# Reading an antibody interface on elongation factor 1-beta

Our target was elongation factor 1-beta from Candidatus Bathyarchaeota: MGSVIIAYKIFPTDININFDDLKKKIEKSLPKSASIHGYGEEPIAYGLKALIAHIKFPENETGILDELEKELEGISEISQVQTIMVRRIIR

Our starting binder was an antibody Fv: VH: QVQLVQSGAEVKKPGASVKVSCKASGYTFTSYLIHWVRQAPGQGLEWMGYIRPSTGFIKYNEKFKGKATMTSDTSASTAYMELSSLRSDDTAVYYCARSSEKKKYFDYWGQGTTVTVSS VL: DIVMTQSPSTLSASVGDRVTITCKASQSVFSDLAWYQQKPGKAPKLLISDASTLQSGVPSRFSGSGSGTEFTLTISSLQPDDFATYFCQQTWLPQTTFGQGTKLEIK

Computed backbone of the complex, before any changes:
């Protein structure tokens, strides 16, 4: 049974958002079957950065992509979520 | 004019189940979350979980997973919570309450539904 | 889970008194804190959101302050209608939690 990794580009609401705090909130908001695979950062403009989150979940979980996006969008410190990659991992 | 109206009080025996309804009016039902909150007699408030009516997604408080089942009917603007395998310590008032997606404080509450479990 | 601890558990006061109720979080909840009032047999009523934002229709004698781990609800001049139980709620994490409540009684 394989896994899926999805990469999200996450835009905070303002420059003052601490990414360590945001990561904690994201991790607590995930569906139980999903986990963080890794993080990155990307400069946007005027000192604002985007958080890149790689989230791993089981391939057989239908509807989980919609759920992930909705849960992330429901975080008050996030202004926008973009899906930038979906990758299947098979062993 | 936002209103959440819950179904009436229930008296049940141990082992039975109960389904509490929460009918919403005065707002766009699919634009807000519906939460369920328990209050045992003389006790404080305990969050049980929420449902997102637009997708049917549910986030449970882990304590209530397997005890509570949350659903909604968007055509009826109604949320439901079913409690299974009732025990005497499930005796409580159960509230529904709404929140926005981003700000999860509860600006409107149902009147509460008393569930009494006794032999 | 974030534990919310209110103090005092019971508070006796007279009409006209200034009263303060404290809520402590086991970890920072930033300003994501709400206050509710509950009278016997009734649903809770939202008083304060975001630690200090007074809700529409709530008397101005109510105010909230604090951030991080310590928060207060203040009633500047207690009225007969204010005798009730008060709860704080952290809304920082999706697993939201309430304080155990503070019962405000007439002296």
């Amino acid at each position: 049974m394989g896994s899926v990794i999805i990469a999200y580009k996450i835009f905070p609401t303002d420059i003052n958002i601490n990414f360590d705090d945001l990561k904690k909130k994201i991790e607590k908001s995930l569906p139980k079957s999903a986990s963080i695979h890794g993080y990155g950062e990307e400069p946007i403009a005027y000192g604002l950065k985007a958080l890149i989150a790689h989230i791993k979940f089981p391939e057989n979980e239908t509807g989980i992509l919609d759920e992930l996006e909705k849960e992330l969008e429901g975080i008050s410190e996030i202004s926008q979520v973009q899906t930038i990659m979906v990758r299947r991992i098979i062993r | 004019q936002v209103q959440l109206v819950q179904s009436g009080a229930e008296v049940k025996k141990p082992g039975a189940s109960v389904k509490v309804s929460c009918k919403a009016s005065g707002y766009t039902f699919t634009s807000y979350l519906i939460h369920w909150v328990r209050q045992a007699p003389g006790q404080g408030l305990e969050w049980m979980g929420y449902i997102r009516p637009s997708t049917g997604f549910i986030k449970y408080n882990e304590k209530f997973k397997g005890k509570a089942t949350m659903t909604s009917d968007t055509s009826a603007s109604t949320a439901y919570m079913e409690l299974s395998s009732l025990r005497s310590d499930d005796t409580a008032v159960y509230y529904c309450a709404r929140s926005s997606e981003k700000k999860k404080y509860f600006d409107y509450w149902g009147q509460g539904t008393t569930v009494t479990v006794s032999s | 889970d974030i534990v919310m601890t209110q103090s005092p558990s019971t508070l006796s006061a007279s009409v006209g008194d200034r009263v303060t109720i404290t809520c402590k979080a086991s970890q920072s909840v930033f300003s994501d804190l709400a206050w509710y009032q509950q009278k016997p047999g009734k649903a809770p009523k939202l008083l304060i959101s975001d630690a200090s934002t007074l809700q529409s229709g709530v008397p101005s004698r109510f105010s909230g302050s604090g951030s991080g781990t310590e928060f207060t609800l203040t009633i500047s001049s207690l009225q007969p209608d204010d005798f009730a139980t008060y709860f704080c709620q952290q809304t920082w994490l999706p697993q939201t939690t309430f304080g155990q409540g503070t019962k405000l009684e007439i002296k």

The site lay mainly on two helical stretches of the target and their adjoining loops. One, from Asp21 to Ser29, was rich in lysine, while the other, from Ile64 to Gly74, was rich in glutamate. H: and L: mark the antibody's heavy and light chains, and residues without a prefix belong to the target. Numbering is sequential along each chain.

Keep in mind that every structure and outcome here was computed, and none was tested by experiment. Each mutant was made from the running best and compared with it.

## 1. H:Phe57 to Arg

We began in CDR-H2, where changing H:Phe57 to Arg was predicted to be strongly deleterious. The ring had rested against target Glu67 and Glu71. You might expect arginine to suit those acids, but the mutant could not be placed reliably. Aromatic packing may have mattered more than charge.

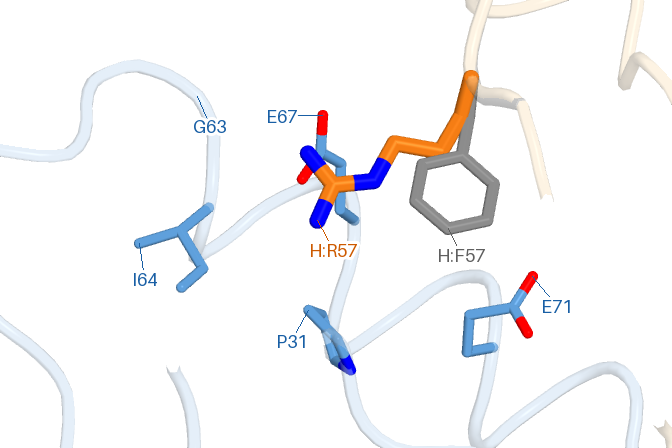
H:Phe57 to Arg near target Pro31, Ile64, Glu67 and Glu71, with the old side chain gray, the new one orange and target residues blue. Dashes in these pictures mark polar contacts in a single prediction; the text goes by what most predictions agree on, which may be fewer bonds.

## 2. L:Leu93 to Tyr

Changing L:Leu93 to Tyr, in CDR-L3, came out far behind in the prediction. Leucine had lain against target Lys25 and Lys28, whose long carbon chains offer nonpolar surface. Tyrosine gave no dependable binding geometry, perhaps because its ring was too bulky.

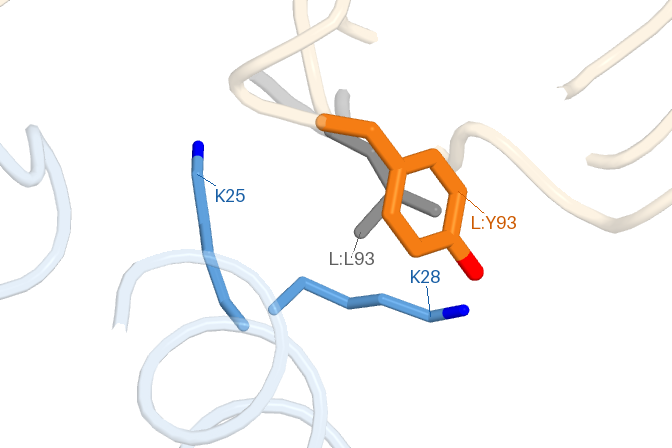
L:Leu93 to Tyr beside target Lys25 and Lys28.

## 3. H:Arg52 to Glu and L:Trp92 to Glu

Together, H:Arg52 to Glu in CDR-H2 and L:Trp92 to Glu in CDR-L3 were predicted to be highly deleterious. The arginine had formed a salt bridge with Glu71 and leaned on Lys70. The tryptophan had covered Asp21, Lys25 and Glu77, with a backbone hydrogen bond to Lys25. The new arrangement was uncertain. Both changes put acid near acid, but we could not apportion the blame.

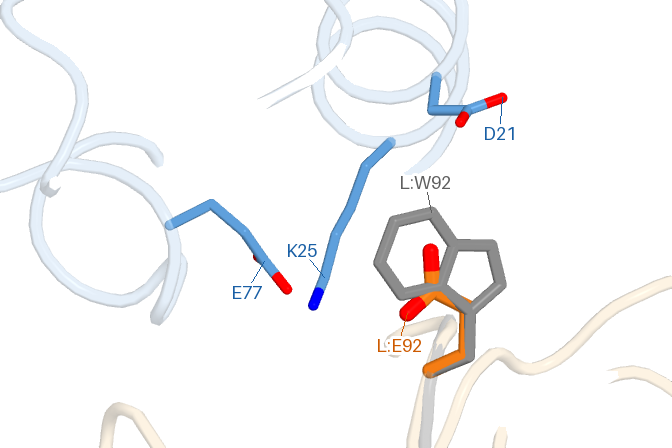
L:Trp92 to Glu with target Asp21, Lys25 and Glu77.

## 4. H:Lys59 to Trp and H:Glu101 to Leu

This mutant combined H:Lys59 to Trp in CDR-H2 with H:Glu101 to Leu in CDR-H3, and the prediction put it far behind. The lysine had only grazed Lys28, Ser29, Leu30 and Glu71, and the glutamate had brushed Gly74. No trustworthy complex emerged, and such faint contacts did little to explain the loss.

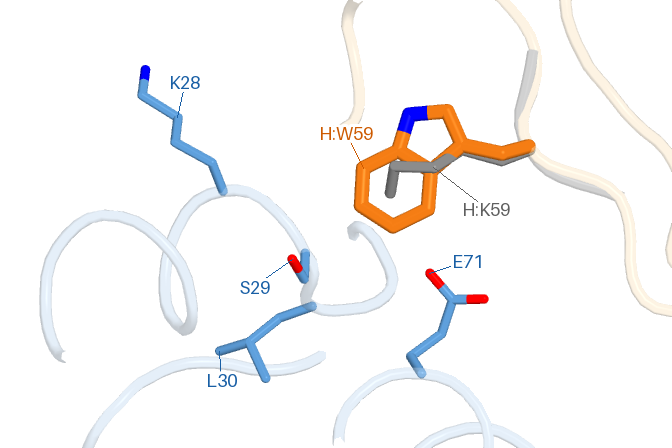
H:Lys59 to Trp among target Lys28, Ser29, Leu30 and Glu71.

## 5. H:Lys59 to Trp

On its own, H:Lys59 to Trp was predicted to be deleterious. Its placement remained unsettled, and a large indole may not have fitted where a flexible lysine had skimmed the surface. The loss was smaller than the pair's, suggesting that H:Glu101 to Leu had added to the damage.

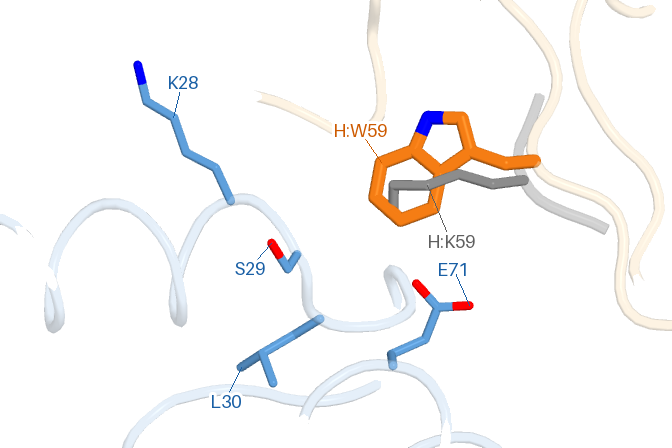
The single change H:Lys59 to Trp near target Lys28, Ser29, Leu30 and Glu71.

## 6. H:Tyr50 to Lys

Still in CDR-H2, H:Tyr50 to Lys came out far behind in the prediction. Tyrosine had hydrogen-bonded to Glu71. Lysine could in principle pair with that acid, yet no convincing fit appeared. Perhaps the position needed a hydroxyl held on a rigid ring.

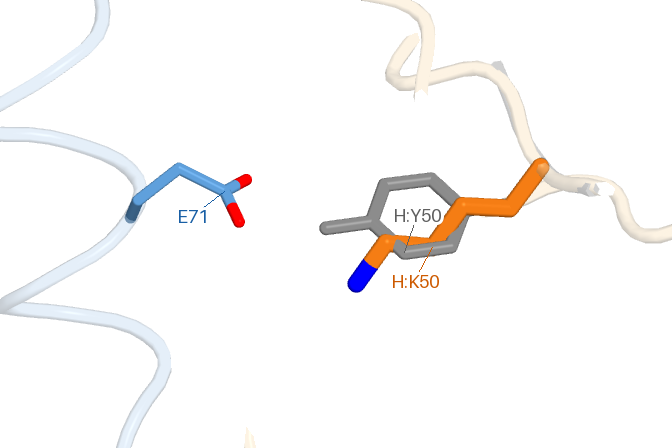
H:Tyr50 to Lys beside target Glu71.

## 7. H:Tyr50 to Glu

What about the opposite charge? H:Tyr50 to Glu was predicted to be strongly deleterious. It replaced Glu71's hydrogen-bond partner with another acid and left the geometry in doubt. Since both charges fared badly, losing tyrosine seemed a better explanation than repulsion alone.

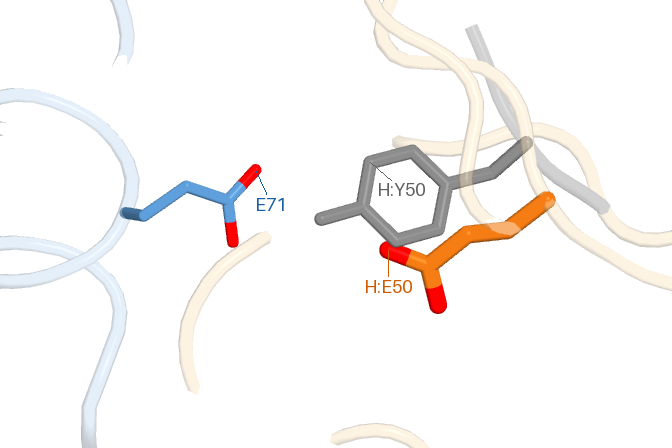
H:Tyr50 to Glu beside target Glu71.

## 8. H:Tyr50 to Arg and H:Arg52 to Asp

Pairing H:Tyr50 to Arg with H:Arg52 to Asp left the mutant far behind in the prediction. Both original residues had engaged Glu71, and without them the antibody had no reliable placement. Moving the arginine apparently could not compensate. The starting design remained the running best.

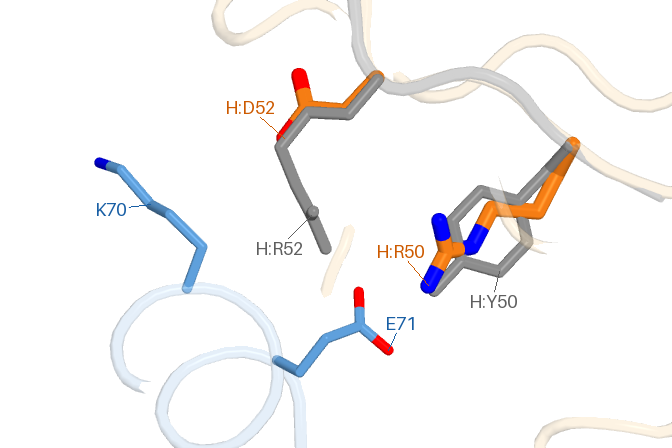
H:Tyr50 to Arg and H:Arg52 to Asp with target Lys70 and Glu71.

## 9. H:Ser100 to Asp and L:Phe30 to Tyr

Next came H:Ser100 to Asp in CDR-H3 with L:Phe30 to Tyr in CDR-L1, a combination predicted to be beneficial. Tyrosine kept the ring's packing against Asp21 and added a hydrogen bond to it. Neither residue at H:100 made a lasting target contact. The new bond was a plausible cause, though neither change was tested alone. Both were carried forward.

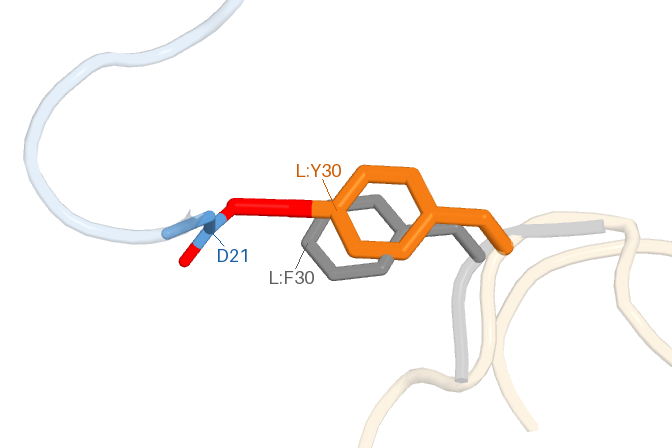
L:Phe30 to Tyr next to target Asp21.

## 10. H:Lys103 to Ser

In CDR-H3, H:Lys103 to Ser came out behind in the prediction. Lysine had made only glancing contact with Ser76, and the serine mutant could not be positioned with confidence. Length or positive charge may have mattered near the target's acidic helix.

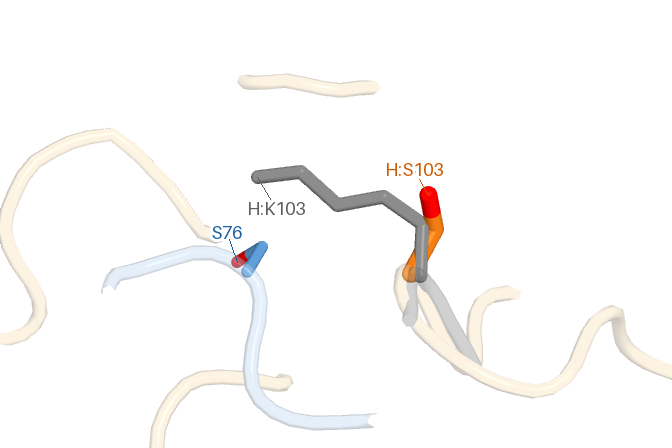
H:Lys103 to Ser near target Ser76.

## 11. H:Lys103 to Arg

At the same position, H:Lys103 to Arg came out ahead in the prediction. Where lysine had brushed Ser76, arginine formed a salt bridge with Glu71, probably helped by its reach and broad guanidinium group. Elsewhere, H:Lys59 gained a hydrogen bond to the Ser29 backbone and L:Gln27 one to Lys24, while H:Lys102 lost one to the Ile78 backbone. This became the running best.

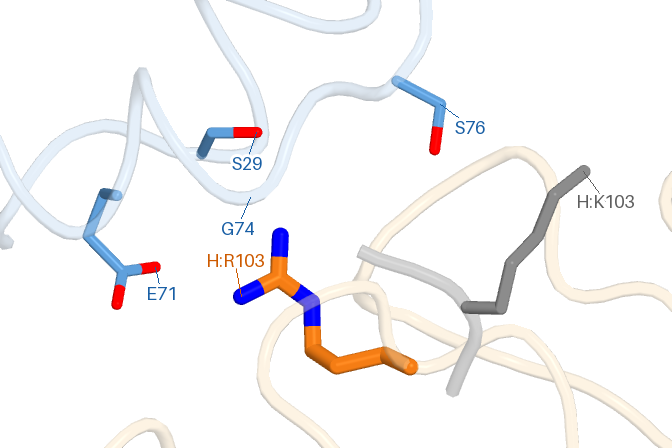
H:Lys103 to Arg with target Ser29, Glu71, Gly74 and Ser76.

## 12. H:Glu101 to Ile

Nearby in CDR-H3, H:Glu101 to Ile was predicted to be deleterious. Glutamate had skimmed Lys70 and Gly74, and isoleucine merely skimmed Glu73 and Gly74. The larger differences lay in CDR-H2. Although H:Arg52 gained a hydrogen bond to the Lys70 backbone, it lost a salt bridge to Glu67. The hydrogen bonds from H:Thr55 to Glu67 and H:Lys59 to Ser29 also disappeared, suggesting an indirect effect.

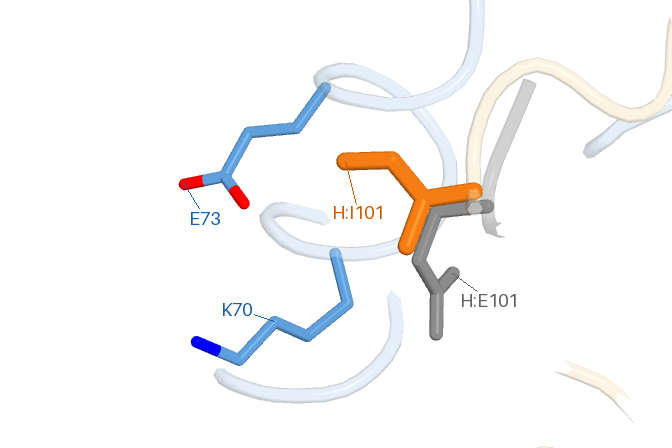
H:Glu101 to Ile near target Lys70 and Glu73.

## 13. L:Pro94 to Tyr

With L:Pro94 to Tyr in CDR-L3, the design fell far behind in the prediction. Proline had nestled against Lys28 and Ser29, whereas tyrosine yielded no credible arrangement. Proline's compact ring may have both fitted the surface and held the loop in shape.

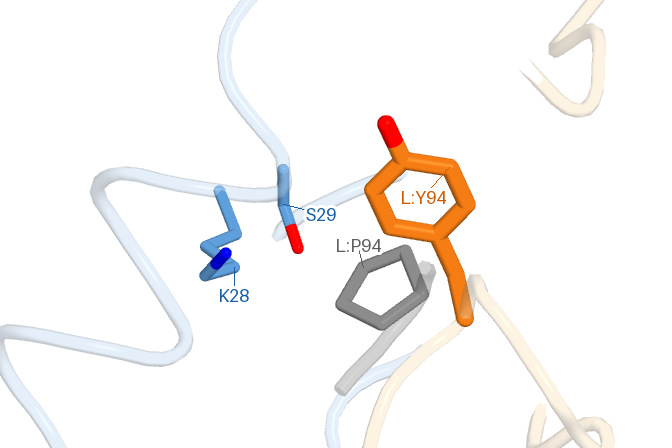
L:Pro94 to Tyr beside target Lys28 and Ser29.

## 14. H:Lys102 to Glu

Reversing a CDR-H3 charge, H:Lys102 to Glu, was predicted to be highly deleterious. Lysine had hydrogen-bonded to the Glu73 backbone and rested on Gly74, at the end of a helix. Exposed carbonyls at such ends tend to favor positive donors, which may explain why glutamate found no clear fit.

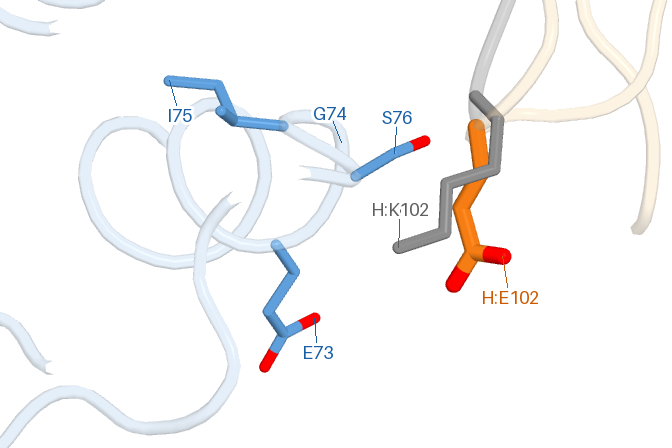
H:Lys102 to Glu with target Glu73, Gly74, Ile75 and Ser76.

## 15. H:Ile58 to Ala

Back in CDR-H2, H:Ile58 to Ala came out far ahead in the prediction. Neither side chain touched the target consistently, but the neighbors' contacts changed. H:Phe57 traded Pro31 and Glu71 for Gly63 and Ile64, and H:Arg52 gained packing against Glu67. The smaller residue may have let the loop settle differently. The change joined the running best.

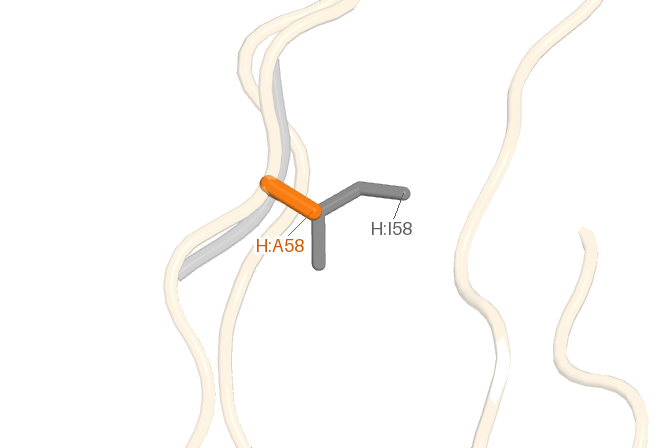
H:Ile58 to Ala, with no target residue close enough to be drawn.

## 16. H:Phe57 to Arg and L:Leu93 to Tyr

On this background, H:Phe57 to Arg plus L:Leu93 to Tyr was predicted to be strongly deleterious. The phenylalanine had by now lain across Glu61, Gly63, Ile64 and Glu67, with the leucine still against Lys25 and Lys28. No dependable complex was found, echoing each change's earlier result.

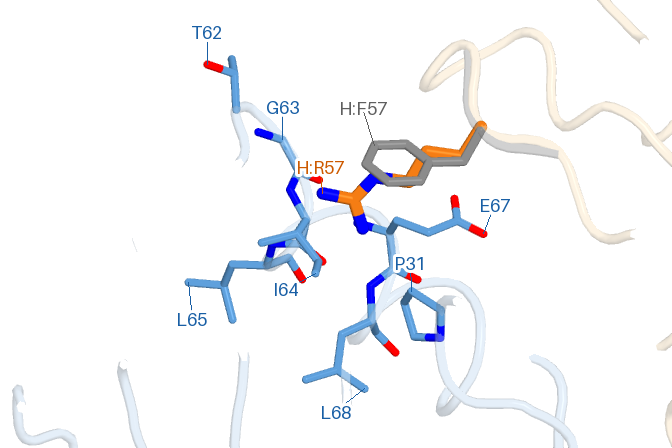
H:Phe57 to Arg among target residues including Pro31, Gly63, Ile64 and Glu67.

## 17. H:Thr55 to Ser and H:Lys102 to Asp

Combining H:Thr55 to Ser in CDR-H2 with H:Lys102 to Asp in CDR-H3 came out far behind in the prediction. Serine lost threonine's hydrogen bond to Glu67 and most of its contact with Lys70. Aspartate still met Ser76 but lost Gly74 and the Glu73 backbone bond. H:Arg52 and H:Phe57 also shed packing, although H:Lys59 gained a hydrogen bond to the Lys28 backbone. Either change could have contributed.

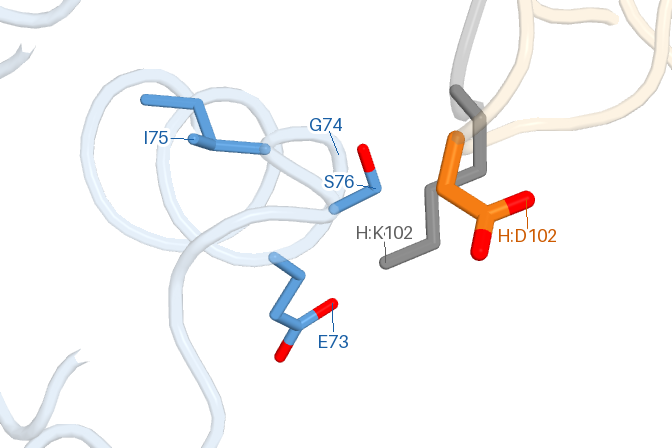
H:Lys102 to Asp with target Glu73, Gly74, Ile75 and Ser76.

## What this target wants from a binder

The overall best was mutant 15, which carried H:Ile58 to Ala, H:Ser100 to Asp, H:Lys103 to Arg and L:Phe30 to Tyr. It came out far ahead of the start in the prediction, with a confidently modelled interface.

Its sequence was: VH: QVQLVQSGAEVKKPGASVKVSCKASGYTFTSYLIHWVRQAPGQGLEWMGYIRPSTGFAKYNEKFKGKATMTSDTSASTAYMELSSLRSDDTAVYYCARSDEKRKYFDYWGQGTTVTVSS VL: DIVMTQSPSTLSASVGDRVTITCKASQSVYSDLAWYQQKPGKAPKLLISDASTLQSGVPSRFSGSGSGTEFTLTISSLQPDDFATYFCQQTWLPQTTFGQGTKLEIK

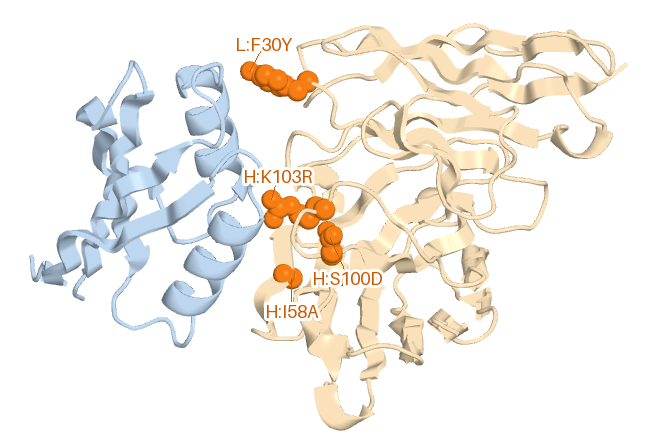
The whole final complex, with the target pale blue, the binder pale orange and side chains that differ from the start as orange spheres.

So what should you take away? Along the acidic helix, the predictions favored precisely placed donors and positive charges: H:Tyr50, H:Arg52 and H:Arg103 around Glu71, H:Arg52 and H:Thr55 at Glu67, and H:Lys102 at the helix end. They also favored an aromatic H:Phe57 with a small neighbor at H:58.

Along the lysine-rich helix, they favored packing from L:Trp92, L:Leu93 and L:Pro94, with a flexible H:Lys59 reaching the target backbone. In the best model, L:Tyr30 bonded to Asp21 and L:Asp32 paired with Lys25.

The predictions argued against acids at H:102, charges at H:50, arginine at H:57, serine at H:103, hydrophobic replacements at H:101, and bulky aromatics at H:59, L:93 or L:94. Here, matching the target's charge did not make up for losing a well-placed ring.